User: The target is a Reelin domain-containing protein from Ostreidae.

Target sequence: MLSFAVFAGVLAVTYSHLCLFSPPQRGTVDGINKAGSADCLLLSGPCGGRPRGSMVTKVTAGQKLRVTFQKNLDHWDHTHGDFKIKIGEETGHLQTLSTIRDNGEPSLYVYSTEVTVPNGLPAQSILQVTYETKNSAAPAVFYQCSDLMVE

Starting binder: QSAFQKILQFAVKVLQEAPSFSPKFSKKFIDKLKKLAKKLKVSKEDADFIVEIAENIIKLKQQ

Backbone model:
Amino acid sequence: MLSFAVFAGVLAVTYSHLCLFSPPQRGTVDGINKAGSADCLLLSGPCGGRPRGSMVTKVTAGQKLRVTFQKNLDHWDHTHGDFKIKIGEETGHLQTLSTIRDNGEPSLYVYSTEVTVPNGLPAQSILQVTYETKNSAAPAVFYQCSDLMVE
Amino acid sequence: QSAFQKILQFAVKVLQEAPSFSPKFSKKFIDKLKKLAKKLKVSKEDADFIVEIAENIIKLKQQ
């Protein structure tokens, strides 16, 4: 198990960090120019306890949507995982649209991929990105959400 | 590392270090990003998207 600690260059980090740039994430994005932003450290599904905000992205079924997110802090061990882009009702089932392998890109690396907005979504939906690390000692999932209005 | 990646990381750094986002600063910085995207031969689609992301970050930090 790894904990983030100051100084001596000996850092034990149990957490990865994930921030979502587009569609813009729910809540704030402070400190994203450095690894270890608290705004990228959301450990509880679906959206880290952050409420729906005023930055709502309008989408339609069939729309191509470019999703851009930051691995704010890379997991230091060799056991990389993946990112999943999901969409749906916040309190219901989330449909997986894409899976992006974590290939060991460094902290602050920005991923960008295109997904297609599916049919049948409720008007107030979310786009969720998860980062699942495959650390066998302490596997963890990190969450970030964008608020959608499906028209 | 791609030009898209380099420009975005530059934008993130500048926007996180900026003390404030006056309309003049924001316009000037967006214009700088467009010029940089052109210089590094980023596609129009990618350049427009870099601008969108920068505008999203500005809005998120001002709320």

All structures and binding effects here are computed and would need confirming by experiment.

Does Q16S/F49Q make the binder less effective at binding the target?

Reply: No, it is predicted to be far more effective. On binder helix 3, Phe49 lies against the target's Ser22, Arg66 and Thr68. Gln49 still touches Arg66 and hydrogen-bonds to both hydroxyl residues, which plausibly suits this polar patch better. On helix 1, Ser16 gives up Gln16's backbone bonds to target Val29 and Gly31, touching only Asn33, while binder Gln9 gains a bond to the target's Leu108 backbone. Neither substitution can take the credit alone. This variant becomes the template, the best design so far.

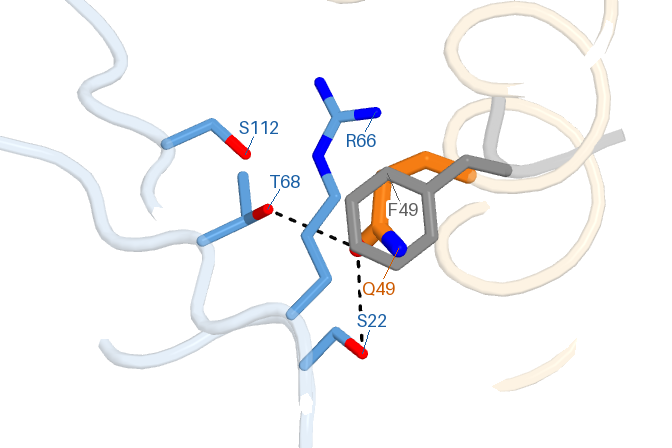
F49Q beside target Ser22, Arg66, Thr68 and Ser112, with the old side chain gray, the new one orange and target residues blue. Only one of the repeated predictions is pictured each time, with dashes for its possible hydrogen bonds; only those that persist from model to model count as bonds in the text.

User: Predict the effect of Q5E on complex formation.

Reply: It is predicted to be strongly disfavoured. Gln5, on helix 1, rests against the target's Tyr109 and Val110 and hydrogen-bonds to the Val110 backbone. Glu5 holds no steady contact, and binder Gln9 switches its bond from Leu108 to Val110. Glutamate is similar in size but charged and lacks the amide's hydrogen-bond donor, which may explain its poor fit on this strand.

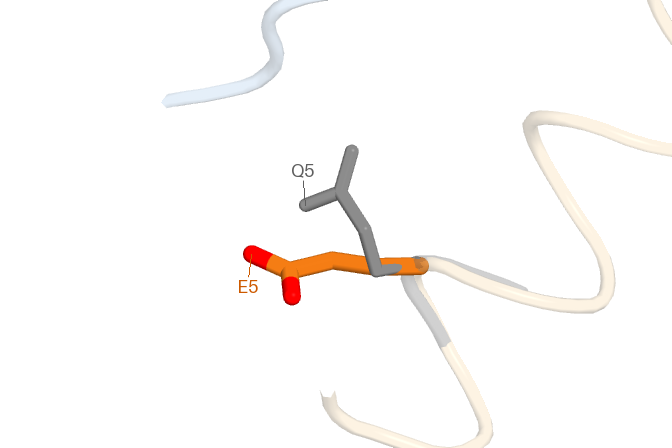
Q5E, with the old binder laid onto the new pose and no target residue close enough to draw.

User: How does Q5E/E52V fare against the template?

Reply: It is expected to fare much worse. Glu5 again loses its hold. On helix 3, Val52 cannot replace Glu52's hydrogen bond to target Ser22, though binder Asn56 picks one up. The salt bridge from binder Asp46 to target Arg66 also goes. Since Q5E alone is so costly, the valine's share is unclear.

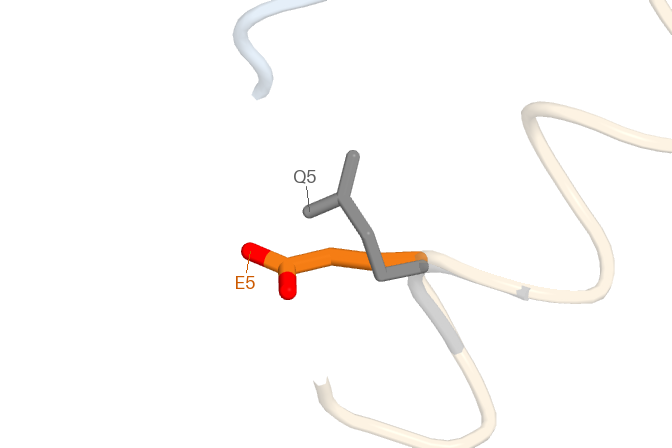
Q5E in the double variant, with the old binder laid onto the new pose and no target residue near enough to show.

User: How does D46E alter recognition of the target?

Reply: Predicted recognition worsens sharply. Asp46, on helix 3, pairs with the target's Arg66, whereas Glu46 finds no stable partner. Binder Glu45 takes over the salt bridge, and Gln49 trades its bonds to target Ser22 and Thr68 for one to Ser112. The charge is the same, so the extra methylene probably upsets the geometry of this polar network.

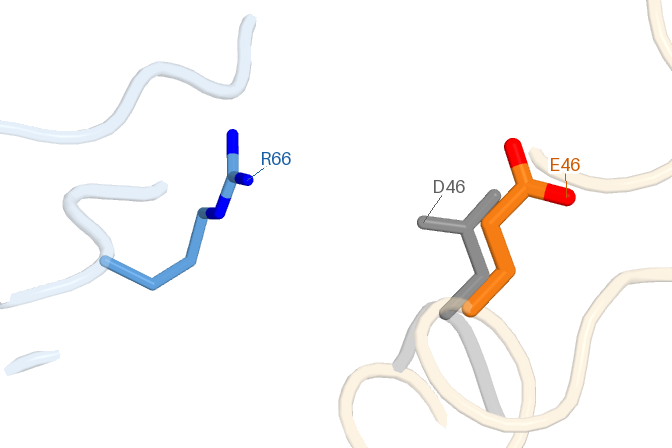
D46E with target Arg66.

User: Does L8F weaken binding?

Reply: Yes, the modelled binding is weaker. Leu8, on helix 1, sits against the target's Val110. Phe8 also reaches target Phe21, but binder Val12 loses Phe21 and Ile53 loses Ser22. The ring seems to gain its contact by crowding out its neighbours.

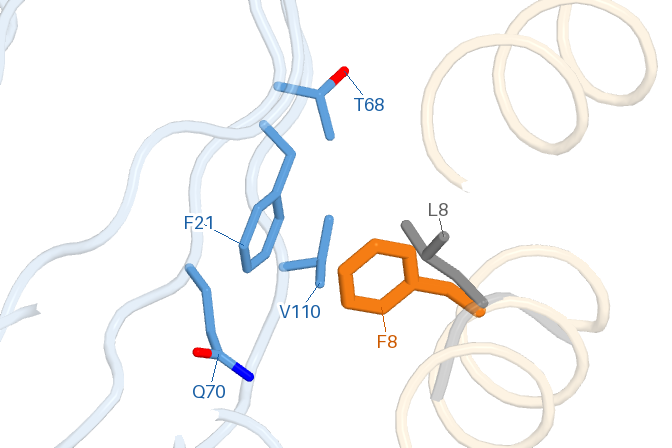
L8F among target Phe21, Thr68, Gln70 and Val110.

User: What is the outlook for the complex with S16I/L60P?

Reply: Its formation is predicted to be heavily disfavoured. In the template, Ser16 touches the target's Asn33, and Leu60 lies against Val29 and Met55. The variant cannot be placed reliably, so its contacts are unknown. Proline lacks a backbone NH and could distort the end of helix 3, but Ile16 may also contribute.

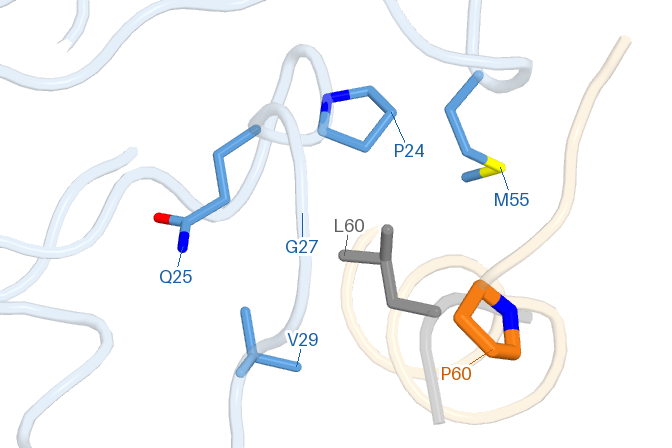
L60P, with the variant laid onto the earlier design's pose, near target Pro24, Gln25, Gly27, Val29 and Met55.

User: How does F4E/Q49L compare with the template?

Reply: It is computed to fare far worse. Phe4, on helix 1, leans on the target's Ser112, while Glu4 makes no lasting contact. Leu49 still meets target Arg66 but cannot hydrogen-bond to Ser22 or Thr68. The binder's Asp46 salt bridge and Gln9 backbone bond disappear too. Either the lost ring or the lost amide could be responsible, or both.

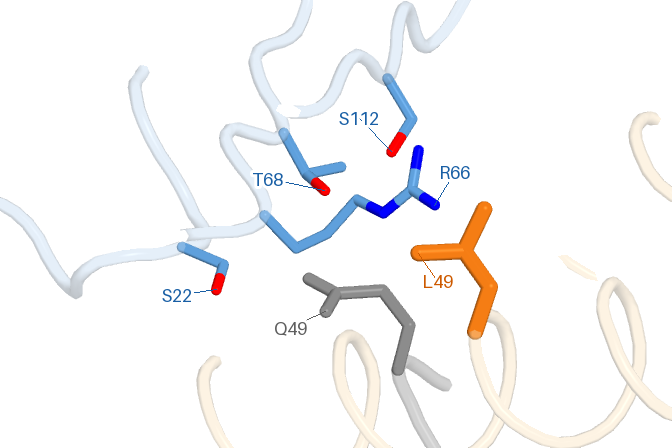
Q49L beside target Ser22, Arg66, Thr68 and Ser112.

User: What does E17T do to recognition?

Reply: Predicted recognition is essentially unchanged. Glu17 and Thr17, on helix 1, both merely graze the target's Asn33, so the charge there appears to matter little. The template keeps Glu17.

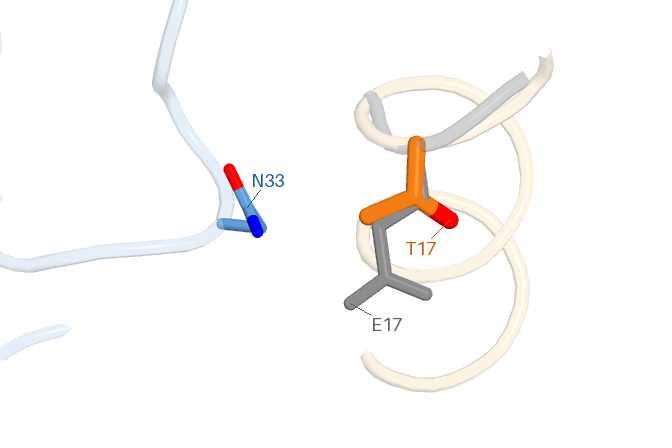
E17T with target Asn33.

User: Is the binder less effective with V12Y?

Reply: Yes, it is predicted to be less effective. Val12, on helix 1, nestles among the target's Phe21, Ile32 and Asn33. Tyr12 keeps Phe21 and Ile32 but trades Asn33 for Val110, while binder Ser16 gains a hydrogen bond to Asn33. The contacts alone do not explain the decline, though a large ring may fit this mostly nonpolar spot less well.

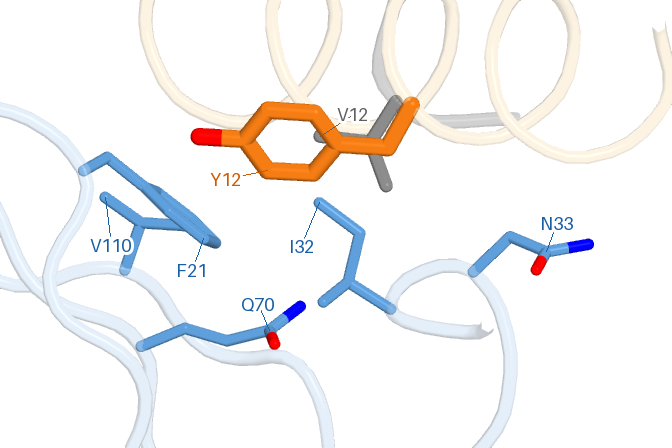
V12Y among target Phe21, Ile32, Asn33, Gln70 and Val110.

User: Predict how L60Q affects complex formation.

Reply: It is predicted to be favoured. Near the end of helix 3, Gln60 retains the leucine's contacts with target Val29 and Met55 and adds hydrogen bonds to the backbone of Gln25 and Gly27. Binder Ile57 also comes to rest against Val29. Glutamine likely suits this loop because its methylenes cover nonpolar side chains while its amide satisfies exposed backbone groups. L60Q joins the template.

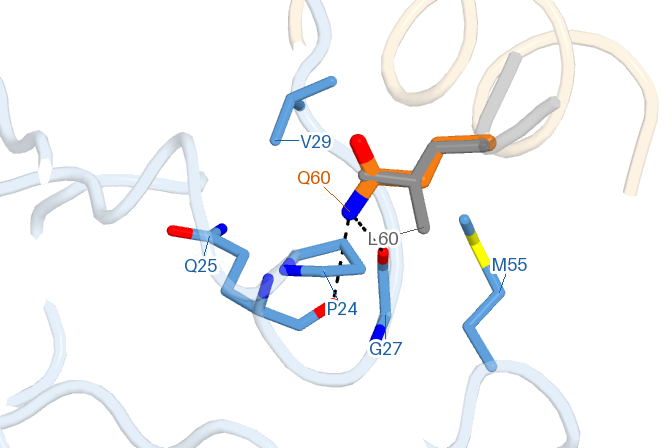
L60Q beside target Pro24, Gln25, Gly27, Val29 and Met55.

User: How does F4W fare against this template?

Reply: About equally, in the prediction. Trp4 keeps the phenylalanine's contact with target Ser112 and extends to Thr68 and Val110. Binder Gln1 now touches target Tyr109 and Gln5 hydrogen-bonds to it, but Gln5 no longer lies snugly against Tyr109 and Val110, and Gln9 loses its bond to Leu108. Gains and losses seem to cancel, and Phe4 stays.

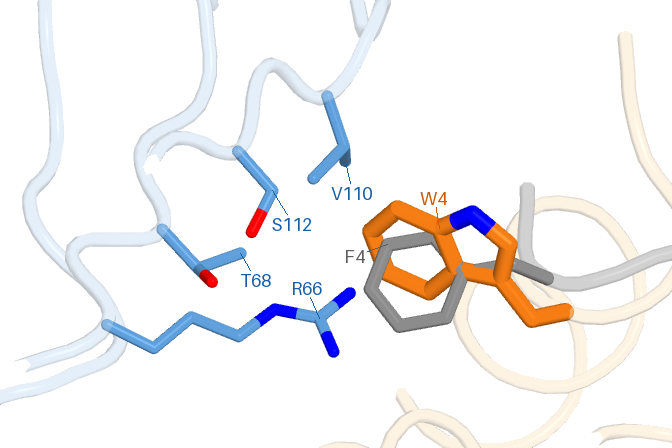
F4W near target Arg66, Thr68, Val110 and Ser112.

User: How does N56T change the way the binder recognises the target?

Reply: Modelled recognition worsens. Asn56, on helix 3, hydrogen-bonds to the target's Phe21 backbone and touches Pro24 and Met55. Thr56 keeps the latter contacts but loses the bond, perhaps because it is too short. Binder Ile57 also parts from target Val29 and Ile32, and Lys59 from Met55.

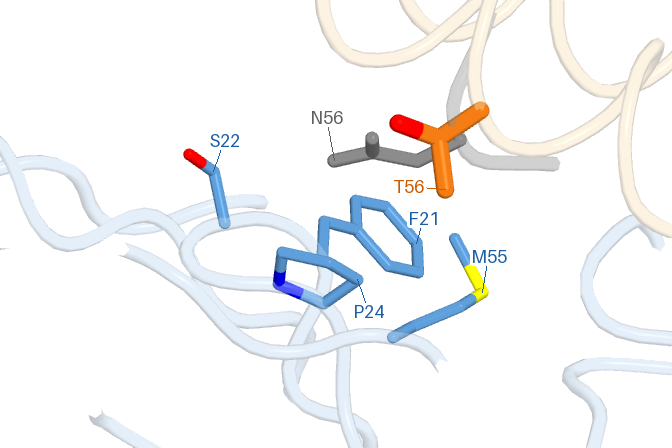
N56T beside target Phe21, Ser22, Pro24 and Met55.

User: Does Q63L reduce binding?

Reply: No, predicted binding is about the same. The binder's terminal Gln63 only brushes the target's Ser54 and Met55, and Leu63 similarly skims Gly27 and Ser54. A nonpolar side chain apparently finds little to bury here, and Gln63 remains.

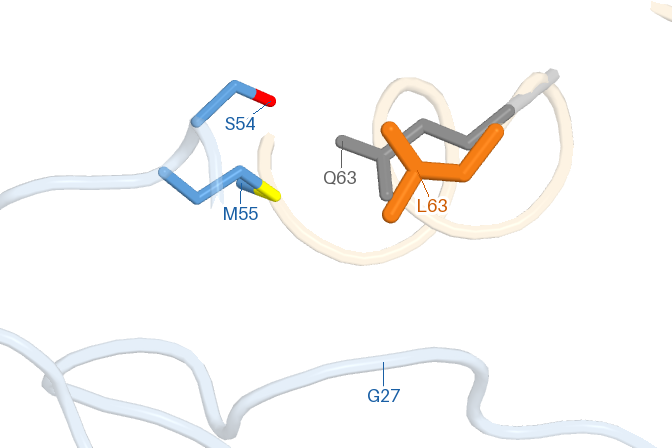
Q63L near target Gly27, Ser54 and Met55.

User: What should K13N do to complex formation?

Reply: It is predicted to leave it largely unaffected. Lys13 and Asn13, on helix 1, both sit at the fringe of the target's Asn33. Binder Glu17 gains a hydrogen bond to Asn33 without evident benefit, so the template retains Lys13.

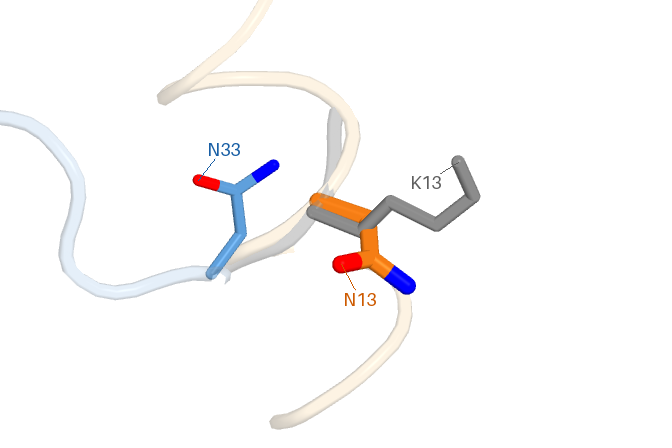
K13N with target Asn33.

User: How does E52H measure up to the template?

Reply: It is expected to fare about equally. His52 hydrogen-bonds to the target's Ser22 as Glu52 does, suggesting that this hydroxyl does not need a negatively charged partner. Glu52 is kept.

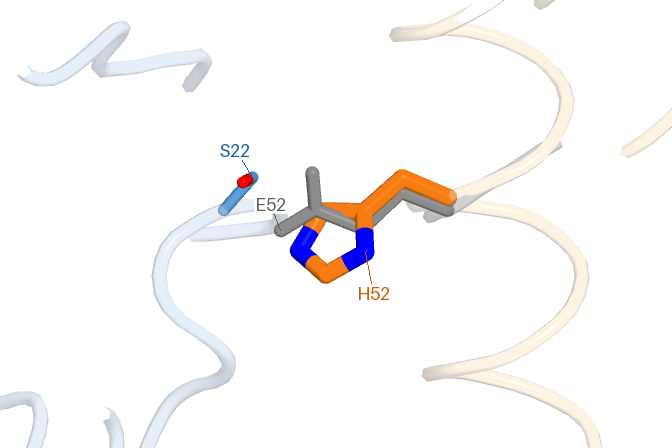
E52H with target Ser22.

User: How does N56Y affect recognition?

Reply: Computed recognition worsens. Tyr56 spreads over the target's Phe21, Pro24, Val29 and Met55 but lacks the asparagine's bond to the Phe21 backbone. Binder Ile57 loses Val29, Lys59 loses Met55, and Gln60 loses its bond to Gln25. Both threonine and tyrosine give up the Phe21 bond, which suggests that it helps seat this end of helix 3.

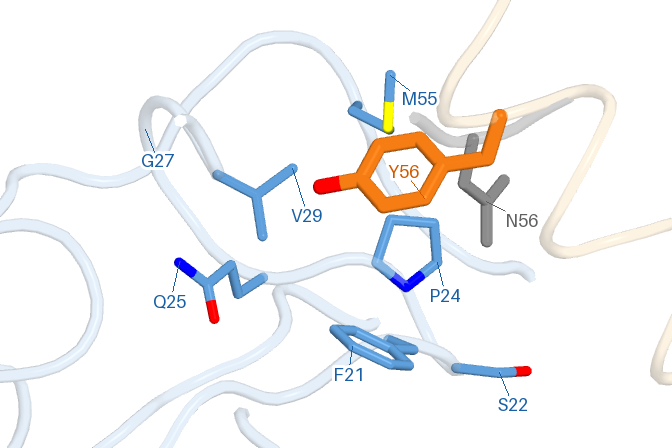
N56Y among target Phe21, Ser22, Pro24, Gln25, Gly27, Val29 and Met55.

User: Does L8I make the binder less effective?

Reply: No, it is predicted to be about equally effective. Ile8 keeps the target's Val110 and adds Phe21, while binder Ile53 loses Ser22. Phe8 makes those changes too, but the smaller isoleucine leaves binder Val12 against Phe21, which may be why it is tolerated. Leu8 stays.

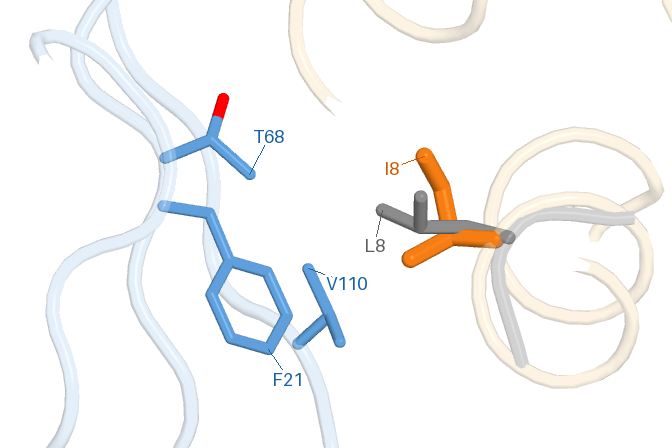
L8I beside target Phe21, Thr68 and Val110.

User: Which design is best overall?

Reply: The Q16S/F49Q/L60Q variant, which has a confidently modelled interface and is predicted to bind far better than the starting binder.

Final sequence: QSAFQKILQFAVKVLSEAPSFSPKFSKKFIDKLKKLAKKLKVSKEDADQIVEIAENIIKQKQQ

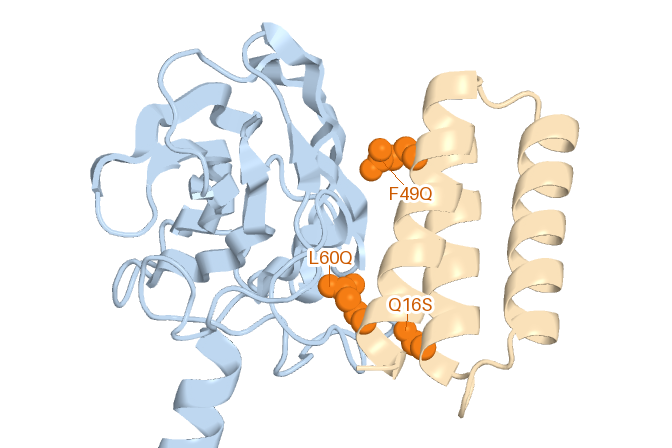
The whole final complex, with the target pale blue, the binder pale orange and side chains that differ from the start as orange spheres.

User: What does this target want from a binder?

Reply: The predictions favour well-placed hydrogen bonds around a compact nonpolar centre. On binder helix 1, that means neutral Gln5 against the target's Val110 backbone, supported by Gln9 at Leu108. Position 4 accepts phenylalanine or tryptophan near target Ser112. Leucine or isoleucine at 8 and valine at 12 suit the surface formed by target Phe21, Ile32 and Val110.

On helix 3, they favour the short Asp46 opposite target Arg66, and Asn56 and Gln60 bonding to the target backbone at Phe21, Gln25 and Gly27. Gln49, introduced together with Ser16, engages target Ser22 and Thr68, and position 52 can reach Ser22 with glutamate or histidine. Binder Ile53 and Ile57 add nonpolar contact, though neither is varied, while peripheral positions 13, 17 and 63 tolerate the substitutions tried.

The predictions argue against glutamate at binder positions 5 or 46, aromatic rings at 8 or 12, and threonine or tyrosine at 56. S16I/L60P and F4E/Q49L are also best avoided, although those substitutions are judged only in pairs.